The binder covered a patch of its target, an archaeal DUF1850 domain-containing protein, where several strands lie beside a short helix and a loop. That surface mixes oily and aromatic side chains with positively charged ones. All structures and binding effects described here were computed, and none was measured in an experiment.

The target sequence: MAVSLRVYERSLPSGAKKWQQKIIGVIRLDHTVKKFIFGRNEQTKYFIPNINTYTFLDPDEGEFIMGEKGMYKFADTGKNGIALRTNLSFWILNLGPRETMLEKNDLTQMKVGDQLIMRDEMARKEIVLEIIQIY

The starting design, a helical minibinder of 85 residues: HKTLAQLDRELDEEIKKANRLIFVFRELQAGRDPSEDAIANRFFSQEEIEEYRSMNLTEAEYQAELQRISQEIDRLIAQINRVLQ

In silico complex, binder last:
Amino acid sequence: MAVSLRVYERSLPSGAKKWQQKIIGVIRLDHTVKKFIFGRNEQTKYFIPNINTYTFLDPDEGEFIMGEKGMYKFADTGKNGIALRTNLSFWILNLGPRETMLEKNDLTQMKVGDQLIMRDEMARKEIVLEIIQIY
Amino acid sequence: HKTLAQLDRELDEEIKKANRLIFVFRELQAGRDPSEDAIANRFFSQEEIEEYRSMNLTEAEYQAELQRISQEIDRLIAQINRVLQ
């Protein structure tokens, strides 16, 4: 009855050939959390006190909502687009990860290994939420 | 034989440790004093902040420590999954 999210900043600085990735926090939602609002807000600051430095994020960028039977779903509630990248092990061997853009306010079921990607193309940066645990 | 409740507390502690390390290192790297951030002081004690500040980690040492904590988080998650079977 908990979800754990590992949060990354990915960037491609000028002149770099590879995206650089660094962990900026880990969020844990337990069974008492019916709704978690990710963004530049107090809920997120509890886990990532410097989240406000990512000014491209909305205060209500996206929401994790506990549905029936303890399954979390995600809704893109901000003004920016959010991509979903799924990590299917068989498809990784033959194809790269699949990305789809989320429909605004539609609930999407989350699975372990999924990544939610919030891009700041002007800054060549992105924030990635990786689902590392659902139990 | 750790219980789910014990593993849950250990996981919470490691997650807090990771977030504290990231915060302290990022503030020091930016030339700021992490002990003066009012929001962080609501989540970490001064002793917790000073623990990482006093280590004076290089970038390489920081990355190694963060990797260690991340691996411990993964190990705890695996143990929790085994208990839930």

Each step made a single edit to the template, meaning the best binder found up to that point, and was judged against it.

The first step was Leu11Tyr, in the binder's first helix, where the leucine rested against the target's Arg28. Predicted binding weakened. The variant could not be placed on the target with confidence, perhaps because a tyrosine ring was too bulky for the space the leucine filled.

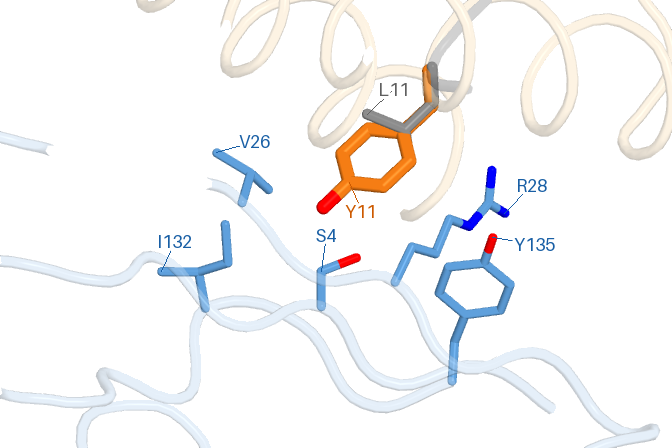
Leu11Tyr laid onto the earlier pose near the target's Val26, Arg28 and Tyr135, with the old side chain in gray, the new one in orange and target residues in blue. Throughout, dashed lines are the polar contacts of just the one model drawn; the text counts only contacts that most of the models share.

Phe23Ser, farther along that helix, replaced a ring that lay against the target's Pro49. This variant came out as probably looser than the template, and its position on the target was uncertain. Aromatic rings sit well on proline, and a small serine likely left that surface uncovered.

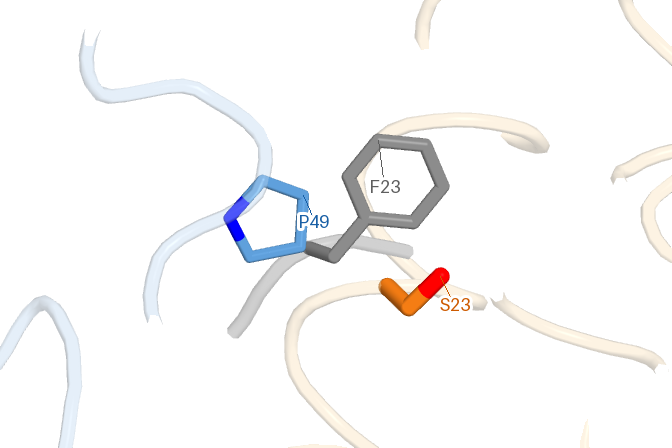
Phe23Ser beside the target's Pro49.

Asp8Ile changed a first-helix residue that formed a salt bridge with the target's Arg28 and a hydrogen bond with its Tyr135. Following the edit, the complex was predicted to be less stable. No reliable arrangement emerged, plausibly because isoleucine can supply neither polar interaction.

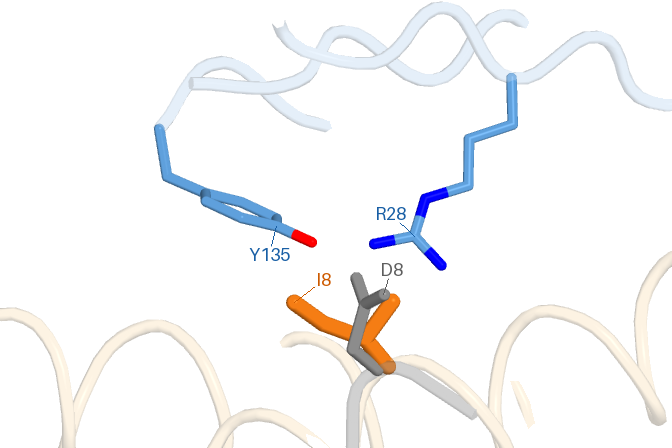
Asp8Ile laid onto the earlier pose, with the target's Arg28 and Tyr135.

Next came Arg26Leu, also in the first helix, where the arginine sat near another positive charge, the target's Lys22. The modelled variant engaged the target more strongly than the template did. The leucine only grazed the target's Asn50, while the binder's Asn19 gained contact with the target's Val26. Relief of charge repulsion seems the likeliest reason, and this variant became the template.

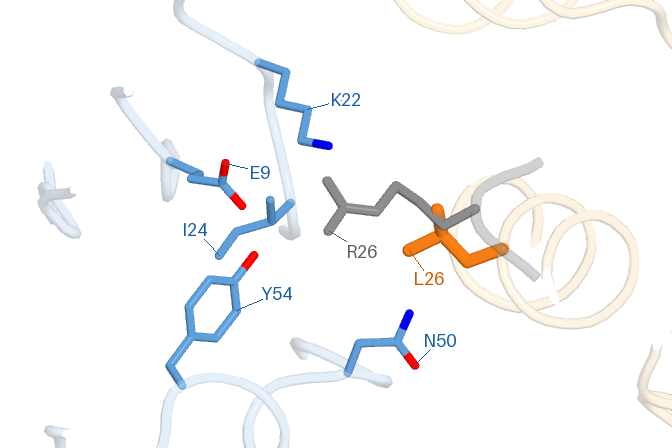
Arg26Leu among the target's Lys22, Ile24, Asn50 and Tyr54.

Leu84Tyr altered the end of the binder's fourth helix, where leucine leaned on the target's Tyr135. The prediction was for a much looser binder, with no dependable placement. Two aromatic rings can pair well, but this spot may have had room only for the more compact leucine.

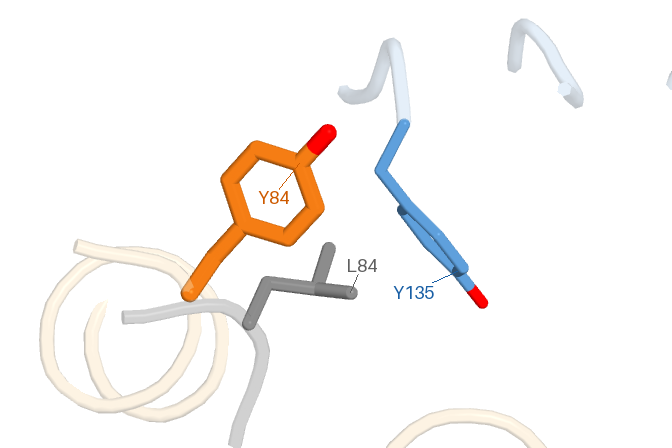
Leu84Tyr next to the target's Tyr135.

Leu66Tyr, earlier in the fourth helix, replaced a residue that just brushed the target's Ile23. The computed strength of binding fell sharply, and the variant found no convincing fit. So light a contact does not explain the loss, though the larger ring may have crowded the interface or the binder's own helices.

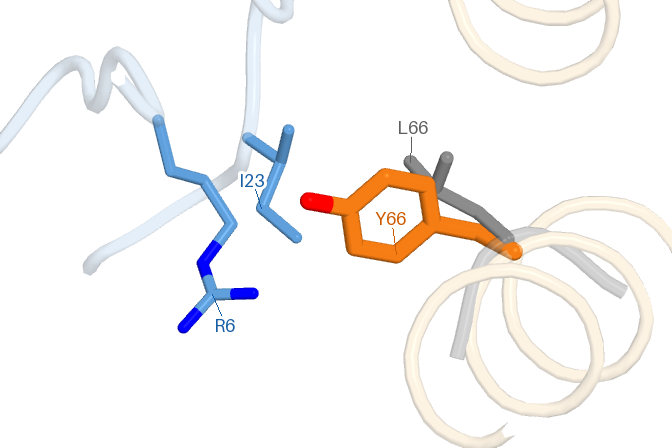
Leu66Tyr laid onto the earlier pose, near the target's Arg6 and Ile23.

Asp74Gln addressed the fourth helix's salt bridge with the target's Arg6. It was rated as probably far looser than the template. Where the binder sat became unclear, which suggests that a longer, neutral amide could not stand in for the aspartate.

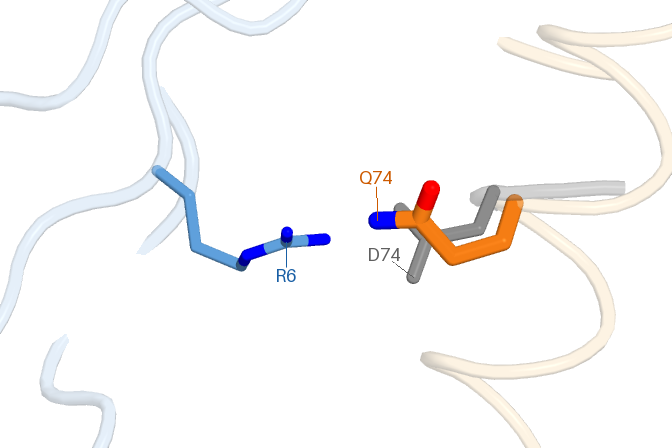
Asp74Gln laid onto the earlier pose, with the target's Arg6.

Asp74Glu tried the same Arg6 partner with a side chain that kept the charge and added one carbon. The modelled complex was less stable. The glutamate made no consistent contact with the target, and although the binder's Ala40 met the target's Pro49, its Asp8 lost the hydrogen bond to the target's Tyr135. Taken with the glutamine result, this implied that position 74 needed a short reach as well as a negative charge.

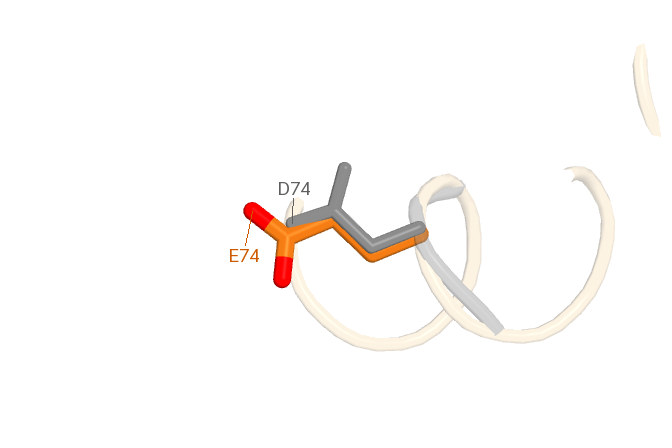
Asp74Glu, with the old binder laid onto the new pose and no target residue close enough to draw.

Glu27Arg reversed a charge in the first helix, at a residue that lightly touched the target's Asn50. The variant was predicted to engage the target less strongly. The arginine skimmed the target's Pro49, and the binder's Ile22 shifted from the target's Ile23 toward that proline. The binder's Asp8 also lost a backbone hydrogen bond with the target's Arg28, and its Asn19 lost the side contact with the target's Val26. The long, positive side chain may have nudged the whole helix out of place.

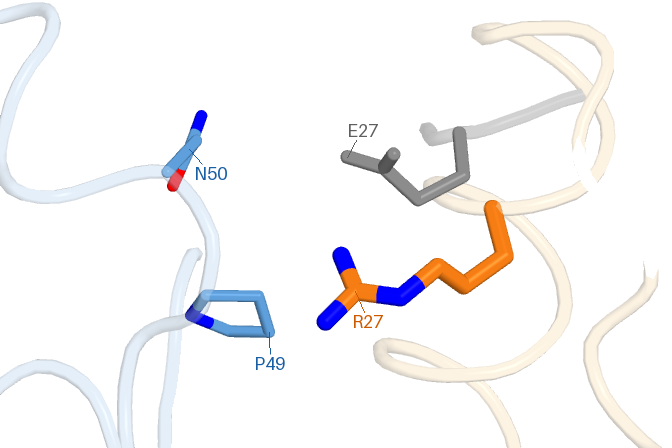
Glu27Arg near the target's Pro49 and Asn50.

Asp8Tyr returned to the aspartate that bonded with the target's Arg28, through both backbone and salt bridge, and with its Tyr135. The result was a binder expected to be far looser, without a trustworthy position on the target. Tyrosine can form hydrogen bonds, but it is bulky and uncharged, and so probably made a poor substitute.

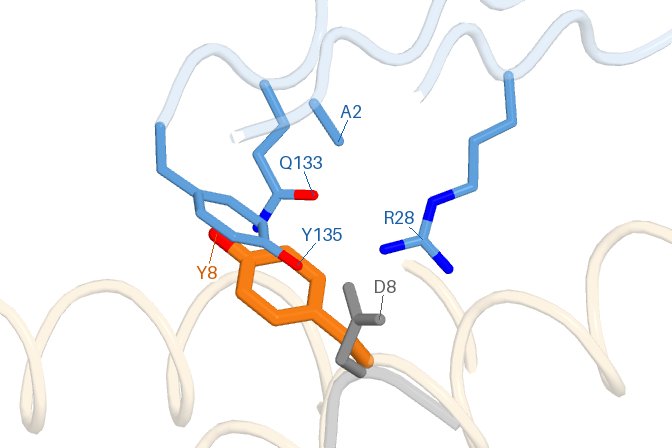
Asp8Tyr laid onto the earlier pose, with the target's Arg28, Gln133 and Tyr135.

Ile39Val trimmed a residue in the binder's second helix that was then only in glancing contact with the target's Lys45. Predicted binding strength held about level, and the template stayed. The valine settled against Lys45 and the binder's Leu4 reached the target's Tyr135, while its Asn19 gave up the side contact with the target's Val26. These small shifts may have cancelled out.

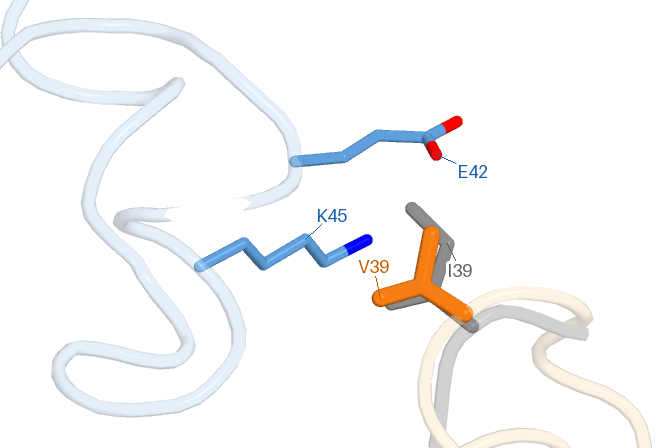
Ile39Val beside the target's Glu42 and Lys45.

Phe23Gln again replaced the ring that covered the target's Pro49. It was judged probably looser than the template. The glutamine still lay against the proline, and the binder's Ile22 joined it there. Merely reaching Pro49 was apparently not enough: neither glutamine nor serine offers phenylalanine's broad, nonpolar face.

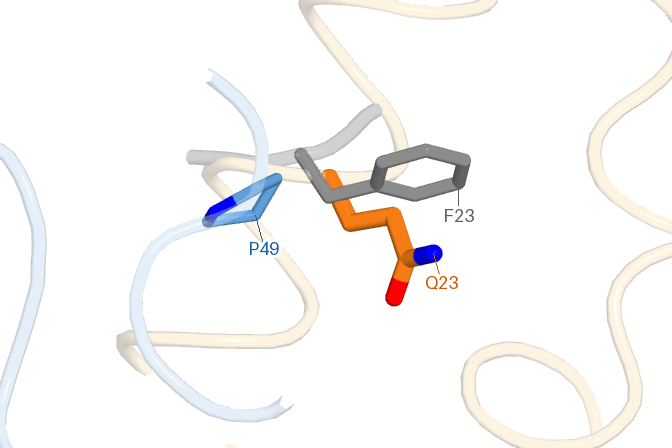
Phe23Gln against the target's Pro49.

Lys16Tyr changed a first-helix residue that made only slight contact with the target's Tyr46. Afterwards the computed complex was much less stable, and its geometry could not be pinned down. The original contact says little about why, although a rigid ring may not have fitted where a flexible lysine could bend aside.

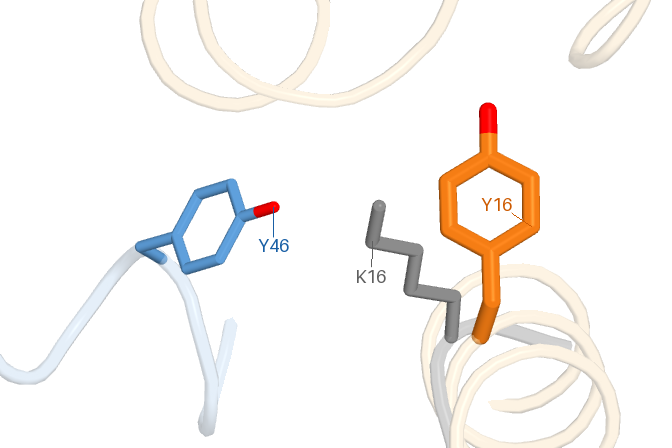
Lys16Tyr laid onto the earlier pose, near the target's Tyr46.

Leu26Gln revisited the leucine that grazed the target's Asn50. In the prediction, this variant engaged the target more strongly than the template did. The glutamine formed a hydrogen bond with Asn50, though the binder's Asn19 lost its side contact with the target's Val26. Like leucine, glutamine avoided a positive charge near the target's Lys22, and its amide probably suited the polar neighbour better. The edit was carried forward.

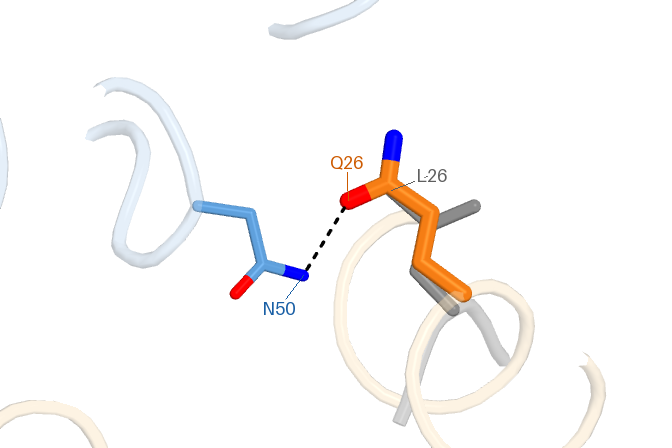
Leu26Gln next to the target's Asn50.

Asp8Glu lengthened the acid that bonded with the target's Arg28 and Tyr135. This binder was predicted to be far tighter, and it became the template. The glutamate kept the salt bridge and the hydrogen bond to Tyr135, and it now lay against Arg28 in place of the earlier backbone bond. The extra carbon likely added close contact while letting the charged tip reach both partners. The same lengthening had fared poorly at position 74, so the best length of an acid seems to depend on its site.

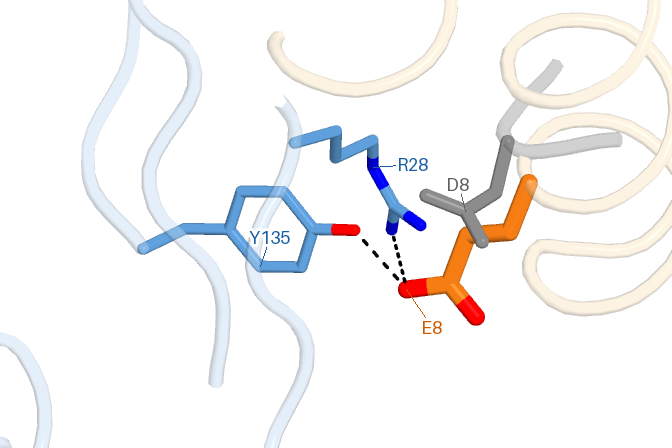
Asp8Glu with the target's Arg28 and Tyr135.

Ile73Gln put a polar side chain into the fourth helix, where isoleucine lightly met the target's Arg6 and Val26. Expected binding strength dropped steeply, and no clear placement was found. Those faint contacts hardly account for it, but the isoleucine may have helped keep a sheltered, oily region intact.

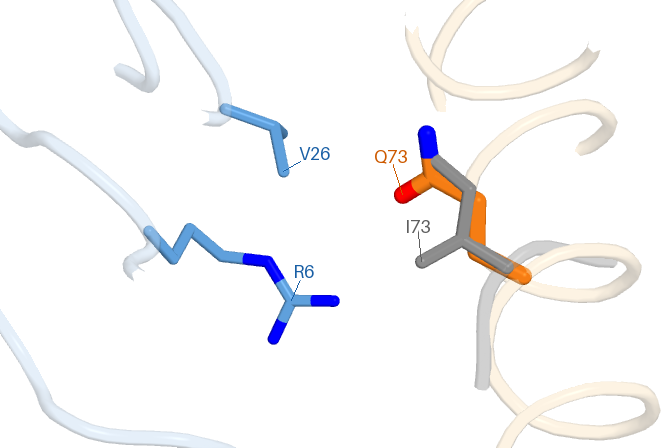
Ile73Gln laid onto the earlier pose, near the target's Arg6 and Val26.

Ile39Gln made the same exchange in the second helix, where the isoleucine now rested on the target's Lys45. It came out as probably indistinguishable from the template and was not kept. The glutamine held the Lys45 contact, and the binder's Phe44 gained one with the target's Pro49. With valine also tolerated, this position seemed to ask little of its side chain.

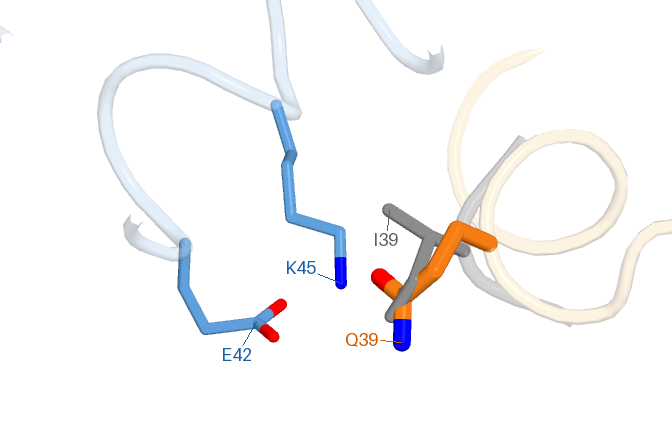
Ile39Gln beside the target's Glu42 and Lys45.

Glu8Leu swapped out the glutamate that lay along the target's Arg28, paired with its charge and hydrogen-bonded to its Tyr135. The complex was predicted to be far less stable, with no credible arrangement of the two proteins. As with isoleucine and tyrosine here, nonpolar surface evidently could not make up for the missing acid.

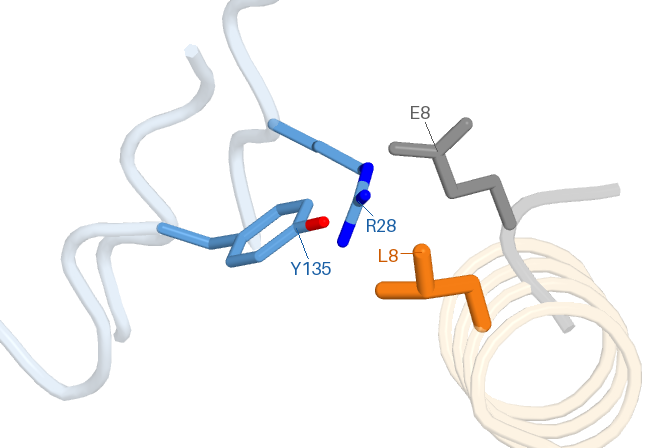
Glu8Leu with the target's Arg28 and Tyr135.

Glu27Ser shortened a first-helix residue that by then hydrogen-bonded to the target's Asn50. The modelled variant engaged the target about as strongly as the template, which stayed in place. The serine only brushed Asn50, but the binder's Arg32 formed a hydrogen bond to it, perhaps compensating. Losing the acid thus seemed tolerable, and the earlier setback with arginine may have come from its size or positive charge.

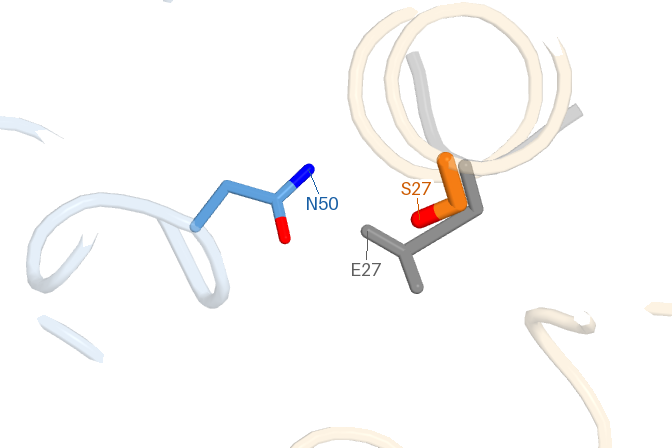
Glu27Ser near the target's Asn50.

The best design overall carried Asp8Glu and Arg26Gln, the latter reached by way of leucine. It was predicted to bind far better than the starting design, and its interface was modelled with confidence.

The final sequence: HKTLAQLERELDEEIKKANRLIFVFQELQAGRDPSEDAIANRFFSQEEIEEYRSMNLTEAEYQAELQRISQEIDRLIAQINRVLQ

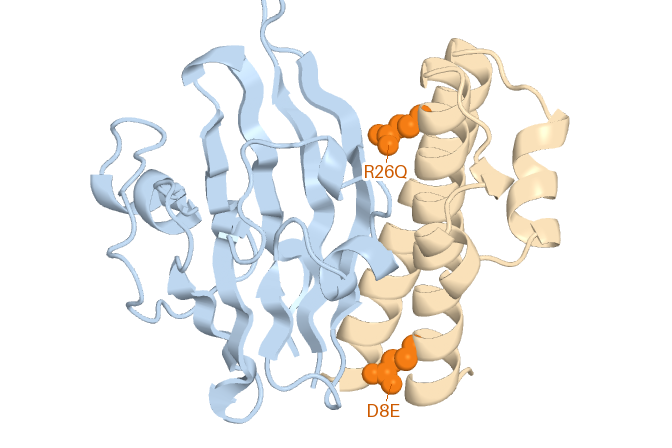
The whole final complex, with the target in pale blue, the binder in pale orange and the side chains that differ from the start as orange spheres.

For this target, the predictions favored acids of the right length opposite its arginines: glutamate at binder position 8 for Arg28 and Tyr135, and aspartate at position 74 for Arg6. They also favored a neutral hydrogen-bonding side chain at position 26, facing the target's Asn50, and phenylalanine at 23 over its Pro49. The binder's Leu11, Leu66, Ile73 and Leu84 did best left as aliphatic residues, though each faced only one alternative. In the final model the binder's Asp12 also paired with the target's Arg28, its Ile15, Ile22 and Ile77 covered the strands, and its Asn19 bonded to the target's backbone, but none of these was edited.

Binder position 39 was forgiving, and 27 accepted serine. The predictions argued against arginine at 26 or 27, against removing either key acid, and against tyrosine at 8, 11, 16, 66 or 84, even where the original residue hardly seemed to touch the target.